Scientist: The target is an IS110 family transposase from Eubacteriales, possibly just one domain of it.

Target sequence: MIKENFIYVGIDLHKETHTAVMIDCYNQKLGEITFPNRPADFPKLVTKVKKCNTDGKEVVYGLENAYGYGRALAVWLIDKGYLVKDVNTAISHRQAKHRGAMYRKSDSDDVEAIALATLNMLDKLPNACPNDAY

The starting design is a 72-residue minibinder: PSDAEIKARLAREFIAKADKIEAQFKSEDDRRLVRSRKAAIERLKGKLSVEKQYRVVLIALDFLEEQLAEAQ

In silico complex, binder last:
């Protein structure tokens, strides 16, 4: 029920560019965008999400690596008032030990997995906190 | 076992558990939630590292089990 009220945006974060995939609660792909890792280009993401959100649903952004290459985007989205979730902790749920290094290298197909994890764990994911000390 | 063999086993085990969960739902909307996750796991199994596929499968199964518990 509550899951049907959201669009889930998974974002795979890289040094030069970011790629986002938008899905519904049934994992149907609504759109995709790749954009430069520059603040001037970040509005392109929100514009694309709005175009994909024809039903006016709520939006959640799930970010892997929000404390590395994705920090600027995460801060920007939070400052604009968007809901941003940290997907790294989904991986460390039951199976993984807590890791000192939260970074993992990902390939281009990871964005779909990030979006799916955001969808399946919405209620359990912490909000991203890239502005925390350190 | 090879990475491909591990990934095939993970997908197969997920599908088997998901089928049992699907059979327990009364609502077609809930069954659609199961079918969508089966399709997602099949789509992703050849595209992810073993570790990431394991995580994706575990998260999806946990979600489906929680949905079943809420429906009962």
């Amino acid at each position: 029920m509550i899951k049907e009220n959201f669009i889930y945006v998974g974002i795979d974060l890289h040094k030069e560019t970011h790629t986002a995939v938008m899905i519904d609660c049934y994992n149907q792909k609504l759109g995709e965008i790749t954009f430069p890792n520059r603040p001037a280009d970040f509005p392109k993401l929100v514009t694309k999400v709005k175009k994909c959100n024809t039903d006016g649903k709520e939006v959640v952004y799930g970010l892997e690596n929000a404390y590395g290459y994705g920090r600027a985007l995460a801060v920007w989205l939070i400052d604009k008032g968007y809901l941003v979730k940290d997907v790294n902790t989904a991986i460390s749920h039951r199976q993984a030990k807590h890791r000192g290094a939260m970074y993992r290298k990902s390939d281009s197909d990871d964005v779909e997995a990030i979006a799916l994890a955001t969808l399946n764990m919405l209620d359990k994911l912490p909000n991203a906190c890239p502005n925390d000390a350190y | 076992p090879s990475d491909a063999e591990i990934k095939a086993r993970l997908a197969r085990e997920f599908i088997a558990k998901a089928d049992k969960i699907e059979a327990q739902f009364k609502s077609e909307d809930d069954r659609r939630l199961v079918r969508s996750r089966k399709a997602a796991i099949e789509r992703l199994k050849g595209k992810l590292s073993v570790e990431k596929q394991y995580r994706v499968v575990l998260i999806a199964l946990d979600f489906l089990e929680e949905q079943l518990a809420e429906a009962q």

Where does it sit?

Colleague: Its second and third helices cover a mostly helical patch around target Ala113, Leu116 and Asn120, and the loop carrying Tyr26. All structures and outcomes here are computed, so real binding may differ.

Scientist: Does editing the binder with Arg32→Trp/Ala40→Leu/Val56→Trp/Phe63→Gln sacrifice binding strength?

Colleague: Yes, predicted strength falls sharply, and no reliable pose emerges. Larger side chains at 40 and 56 may crowd target Leu116, while Gln63 gives up the ring lying against target Lys3 and Asn120.

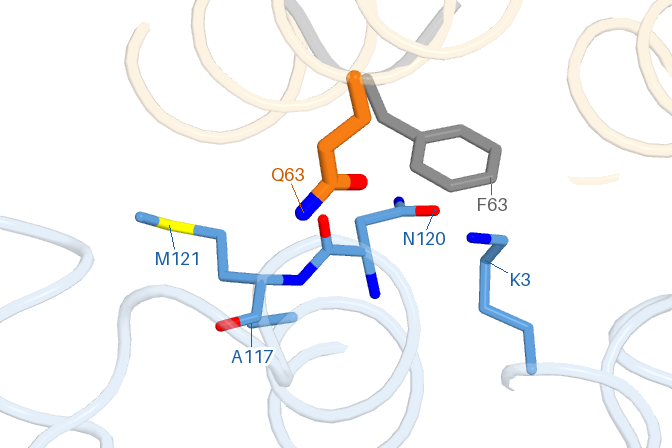
Phe63→Gln overlaid on the earlier pose near target Lys3 and Asn120, with the old side chain gray, the new orange and target residues blue. Throughout, dashed lines are the polar contacts of just the one model drawn; the description keeps to bonds found in a majority of the models.

Scientist: Does Arg9→Glu/Arg37→Gln improve recognition of the target?

Colleague: Yes, predicted recognition improves greatly, making this the running best. Gln37 keeps the hydrogen bond to target Asn120 but drops arginine's contacts with Cys25 and Leu119. Binder Leu44 now meets target Ala113, so perhaps the shorter side chain lets the helix settle. Position 9 makes no lasting contact, though it could contribute.

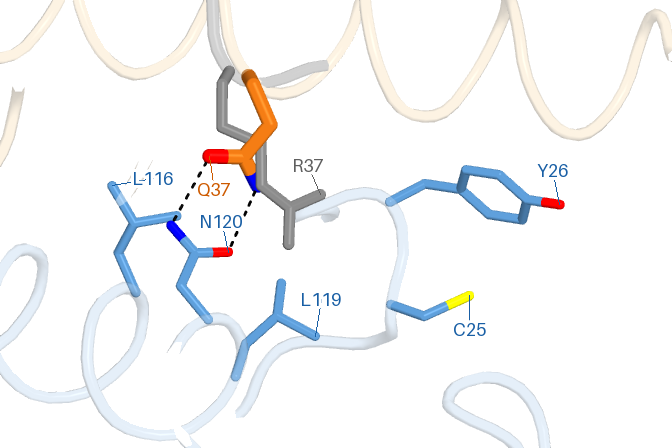
Arg37→Gln beside target Cys25, Leu119 and Asn120.

Scientist: Explain what Leu48→Trp/Ala60→Asn does to binding.

Colleague: It severely impairs predicted binding, leaving the pose uncertain. Loop residue Leu48 rested on target Ala113, and Ala60 grazed Asn120. Either replacement may be too large.

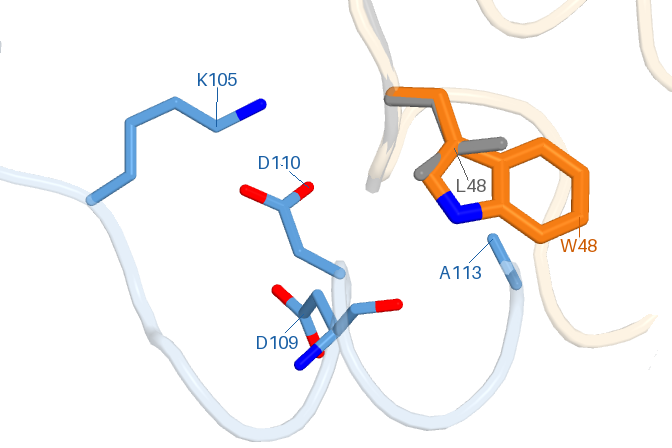
Leu48→Trp overlaid on the earlier pose near target Asp110 and Ala113.

Scientist: Does Arg43→Lys/Val56→Ile outperform the running best?

Colleague: It does in the prediction, and both edits carry forward. Lys43 retains the salt bridge to target Glu112. Ile56 presses against target Ala113, which valine only brushed, so its extra carbon plausibly fills a gap. Binder Ile59 also reaches target Asn120, although Asp29 now lies near the like-charged target Glu4.

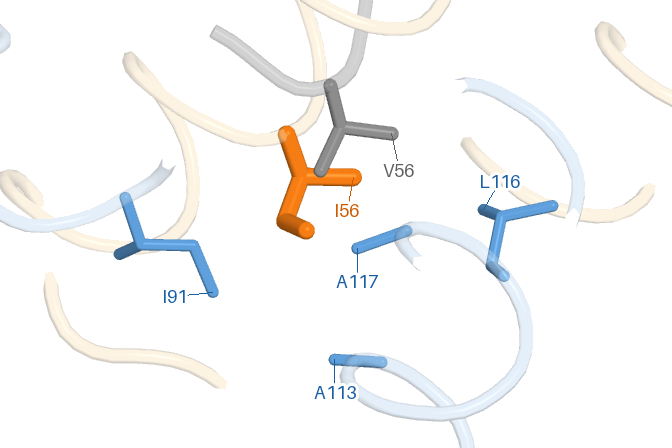
Val56→Ile among target Ile91, Ala113 and Leu116.

Scientist: Is binding lower or higher after Leu58→Tyr/Gln67→Leu?

Colleague: Lower, as modelled. Tyr58 just grazes target Gln95, and Leu67 loses faint contacts with target Met1 and Lys3. Contacts appear elsewhere, including a salt bridge from binder Arg55 to target Glu64, so the decline has no obvious explanation.

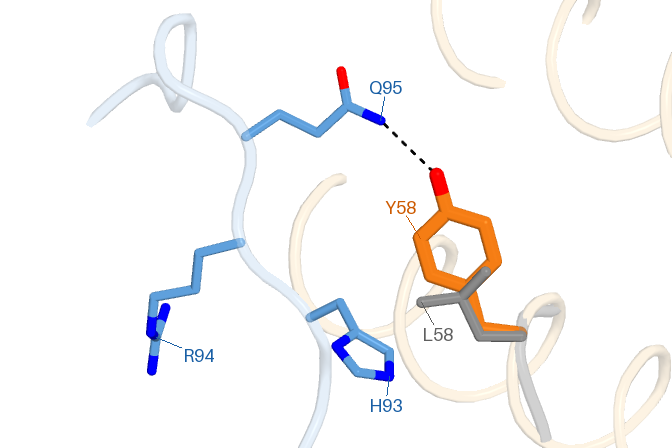
Leu58→Tyr near target His93, Arg94 and Gln95.

Scientist: How does Leu58→Tyr/Ala60→Gln affect the thermodynamic favourability of binding?

Colleague: The computed favourability drops steeply, with no dependable pose. Tyr58 still allowed one in the previous mutant, which casts suspicion on Gln60. Space beside target Asn120 may suit only a small residue there.

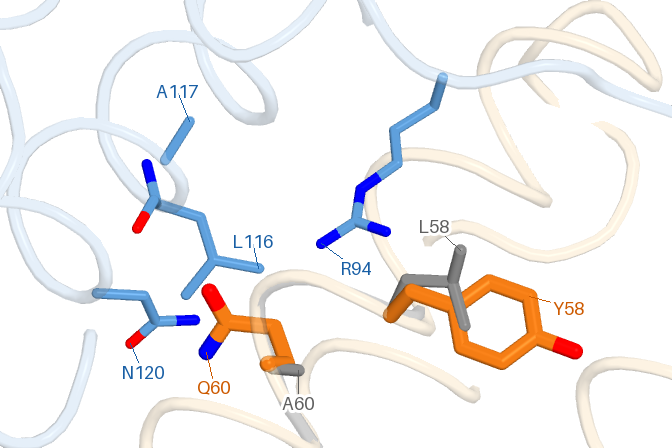
Leu58→Tyr/Ala60→Gln overlaid on the earlier pose near target Arg94 and Asn120.

Scientist: Does Pro1→Glu/Arg32→Val/Lys43→Arg/Arg55→Gln cost binding strength?

Colleague: Yes, a great deal of predicted strength. Yet Val32 still meets target Tyr26, Arg43 pairs with Glu112, and position 1 stays clear. Gln55 keeps the packing and backbone hydrogen bond with target Ile91, losing only Ser92. These modest changes hardly explain the drop.

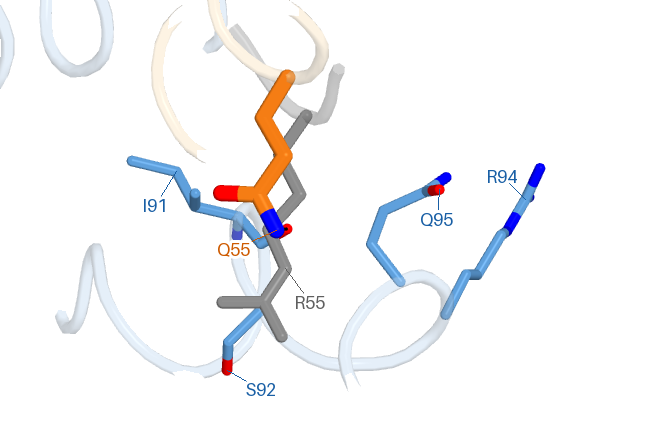
Arg55→Gln beside target Ile91 and Ser92.

Scientist: Is the target recognized better with Asp3→Asn/Ser36→Leu/Lys47→Arg/Leu48→Ala?

Colleague: No, predicted recognition is much worse, and the placement is unresolved. Ala48 probably cannot cover target Ala113 as leucine did, and Leu36 adds bulk against Tyr26. Binder Lys47 only skimmed target Asp109, and Asp3 was off the interface.

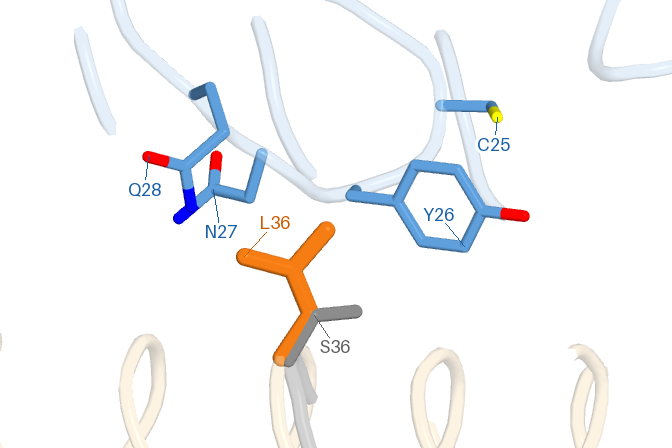
Ser36→Leu overlaid on the earlier pose near target Tyr26 and Asn27.

Scientist: What does Gln37→His/Leu48→Phe do to binding?

Colleague: It greatly weakens modelled binding. His37 keeps the bond to target Asn120 and adds Leu116, while Phe48 touches Asp110 as well as Ala113. But the binder shifts, and its Arg32 and Ser36 stop packing against target Tyr26. The rings may fit only by displacing it.

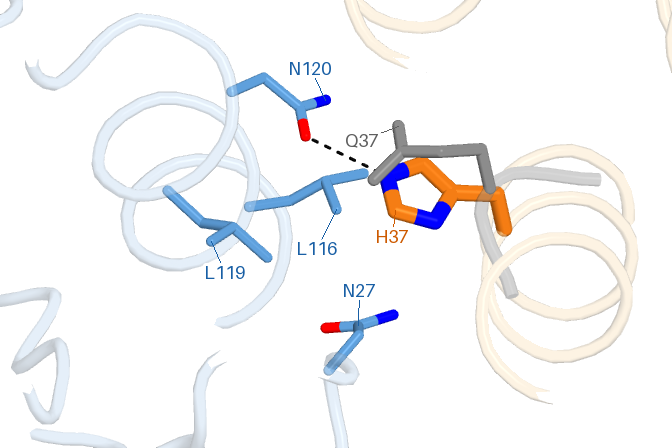
Gln37→His near target Leu116 and Asn120.

Scientist: Would you say Gln37→Arg/Leu58→Met beats the running best?

Colleague: No, it is predicted to underperform by far. Arg37 regains target Cys25 and Leu119, but the pose moves and binder Ile59 leaves target Asn120. Met58 makes no stable contact. Together with the earlier gain, this suggests glutamine suits position 37 better, despite touching less.

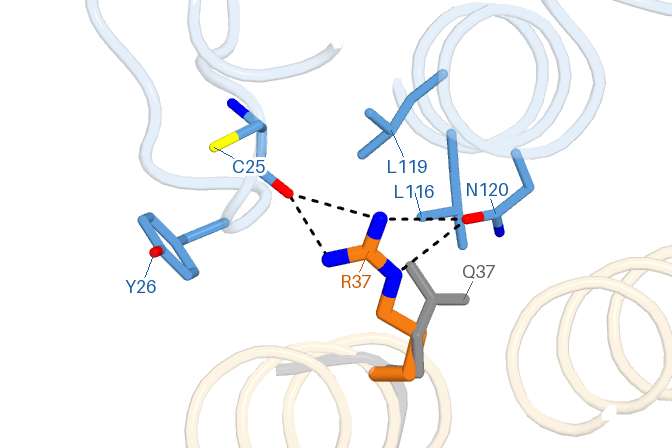
Gln37→Arg beside target Cys25, Leu119 and Asn120.

Scientist: Which way does binding move after Leu33→Ala/Gln37→Glu/Lys43→Tyr/Leu48→Gln?

Colleague: Far lower in the prediction, without a trustworthy pose. The edits reduce nonpolar cover of target Tyr26 and Ala113, put a charge beside Asn120 and remove a partner of Glu112. Any could be responsible.

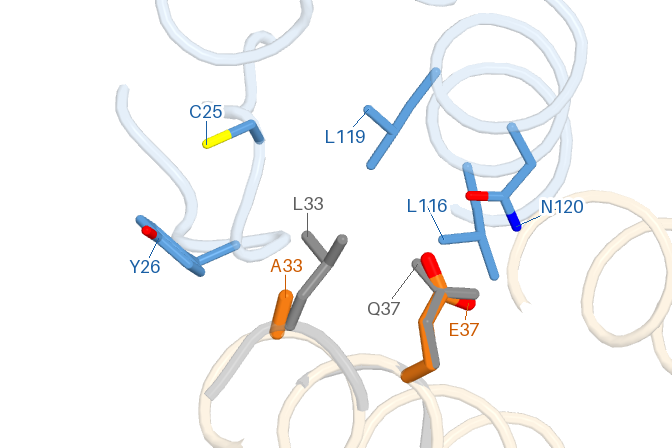
Gln37→Glu/Leu33→Ala overlaid on the earlier pose near target Tyr26 and Asn120.

Scientist: What happens to the favourability of binding with Leu48→Ser/Lys52→His?

Colleague: It is expected to fall a long way, and the binder finds no convincing placement. Small, polar serine likely leaves target Ala113 uncovered. Histidine also largely removes the positive charge of Lys52, which lay lightly against target Glu64.

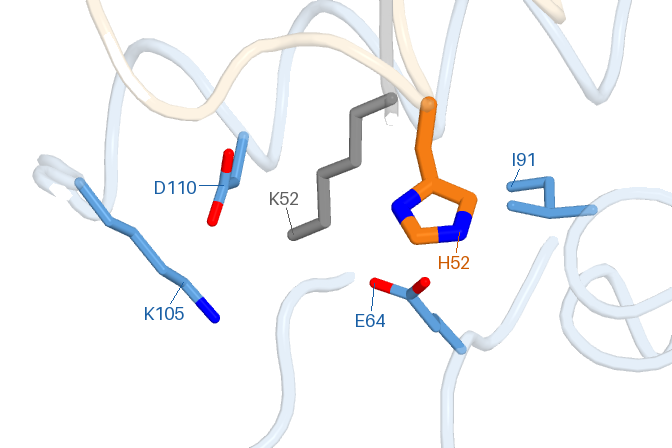
Lys52→His overlaid on the earlier pose near target Glu64 and Asp110.

Scientist: Is strength sacrificed by Asp29→Asn/Gln53→His/Tyr54→His/Glu66→Ser?

Colleague: No, predicted strength improves, and this becomes the running best. Neutral Asn29 plausibly relieves repulsion from target Glu4, and binder Leu33 gains contact with target Cys25. Ser66 gives up a salt bridge to target Lys124, apparently a dispensable one. Neither histidine steadily touches the target, and no single edit can take the credit.

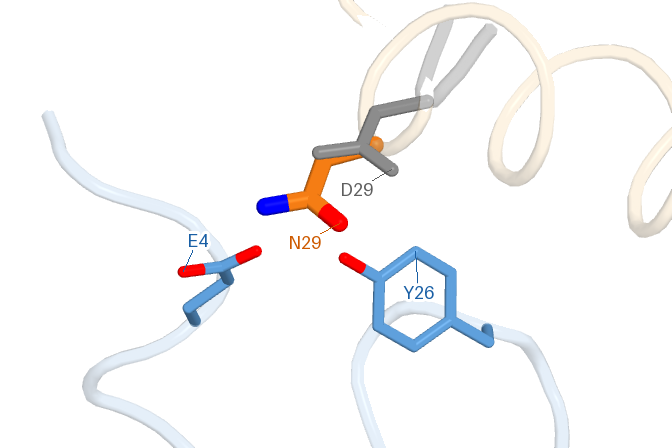
Asp29→Asn near target Glu4 and Tyr26.

Scientist: Does Ser36→Met/Phe63→Asp confer better recognition?

Colleague: No, modelled recognition worsens. Met36 reaches beyond target Tyr26 to Asn27, Leu116 and Leu119, Asp63 forms a salt bridge with Lys3, and Ser66 bonds to Lys124. However, binder Leu33 loses target Cys25. An exposed ion pair may be a poor trade for phenylalanine's broad packing surface.

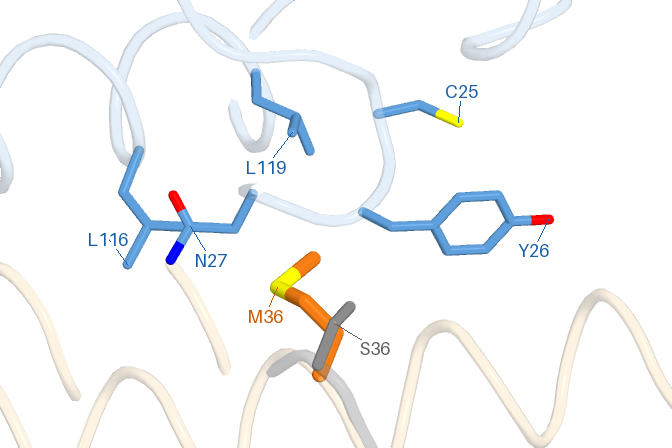
Ser36→Met among target Tyr26, Asn27, Leu116 and Leu119.

Scientist: Explain the effect of Leu33→Glu/Arg55→Tyr/Ile59→Pro/Asp62→Asn.

Colleague: Predicted binding is heavily impaired, with no credible pose. Proline probably disrupts the third helix where Ile59 met target Ala90, Asn120 and Met121. Glu33 brings charge against target Cys25 and Tyr26, Tyr55 alters the packing on Ile91, and Asn62 cannot form the salt bridge to Lys124.

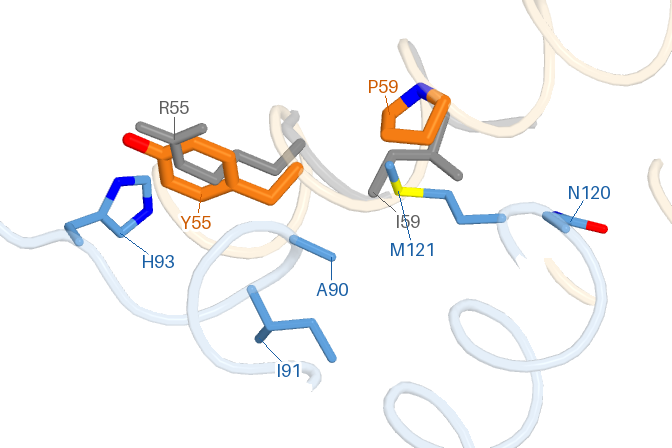
Arg55→Tyr/Ile59→Pro overlaid on the earlier pose near target Ala90, Ile91 and Met121.

Scientist: Does Arg32→Leu/Ser36→Gln/Leu44→Glu/Lys47→Tyr do better than the running best?

Colleague: No, it is predicted to do much worse, and its pose is doubtful. Glu44 would bury a charge against target Ala113, while Tyr47 removes a salt bridge that Lys47 now makes with Glu112. The other edits change two contacts with target Tyr26.

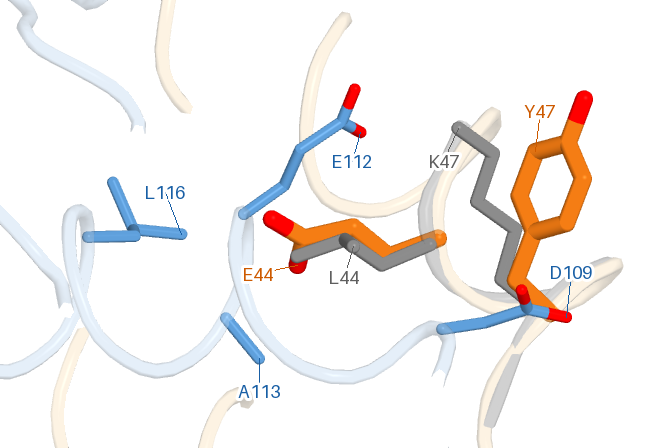
Leu44→Glu/Lys47→Tyr overlaid on the earlier pose near target Glu112 and Ala113.

Scientist: Is binding higher or lower with Leu44→Gln/Ile59→Lys?

Colleague: Much lower, as computed, and the binder adopts a different pose. Gln44 loses target Ala113. Lys59 leaves target Ala90, Asn120 and Met121 and bonds to the backbone of Asn27. Polar replacements seem unable to anchor this largely nonpolar patch.

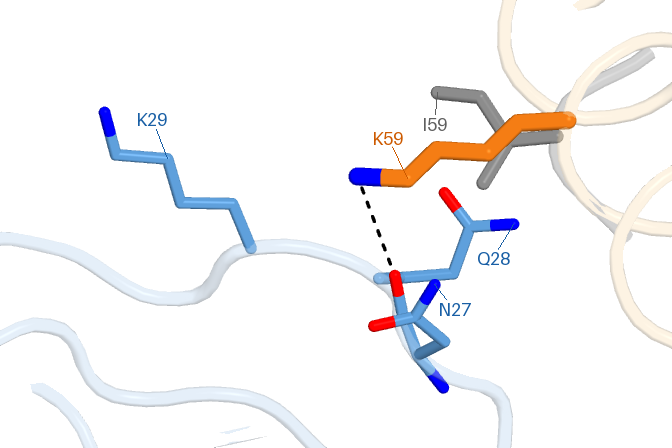
Ile59→Lys near target Asn27 and Gln28, with the old binder overlaid on the new pose.

Scientist: Which design is best overall?

Colleague: The one carrying Arg9→Glu/Asp29→Asn/Arg37→Gln/Arg43→Lys/Gln53→His/Tyr54→His/Val56→Ile/Glu66→Ser. It is predicted to bind far better than the start, with a well-defined interface.

Final sequence: PSDAEIKAELAREFIAKADKIEAQFKSENDRRLVRSQKAAIEKLKGKLSVEKHHRIVLIALDFLESQLAEAQ

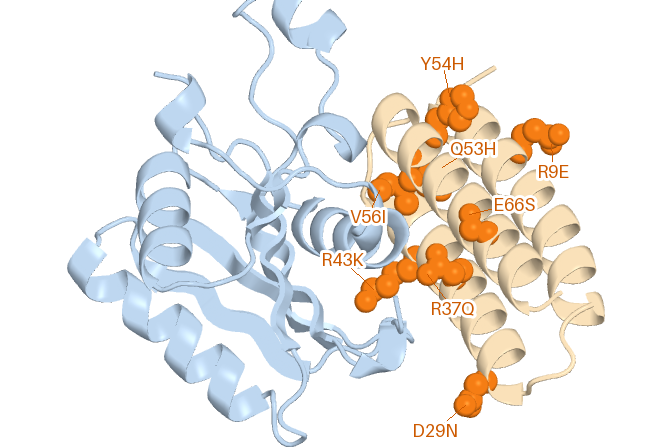
The whole final complex, with the target pale blue, the binder pale orange and side chains differing from the start as orange spheres.

Scientist: So what does this target want from a binder?

Colleague: The predictions favor a center of medium-sized aliphatic side chains: binder Leu44, Leu48 and Ile56 around target Ala113, and Ile59 against Ala90 and Met121. On the flanks, binder Arg32, Leu33 and Ser36 meet target Tyr26, Arg55 meets Ile91, and Phe63 covers Lys3. Neutral Gln37 supplies a hydrogen bond to target Asn120.

At the rim they favor complementary charges: binder Lys43 and Lys47 with target Glu112, Lys52 with Asp110, Glu51 with Arg99, and Asp62 with Lys124.

Since edits always came in groups, the cautions are inferences. Avoid polar residues at binder positions 44 and 59, replacing Leu48, enlarging Ala40 or Ala60, and an acid facing target Glu4. Extra contacts alone are a poor guide, especially when they come with a shifted pose.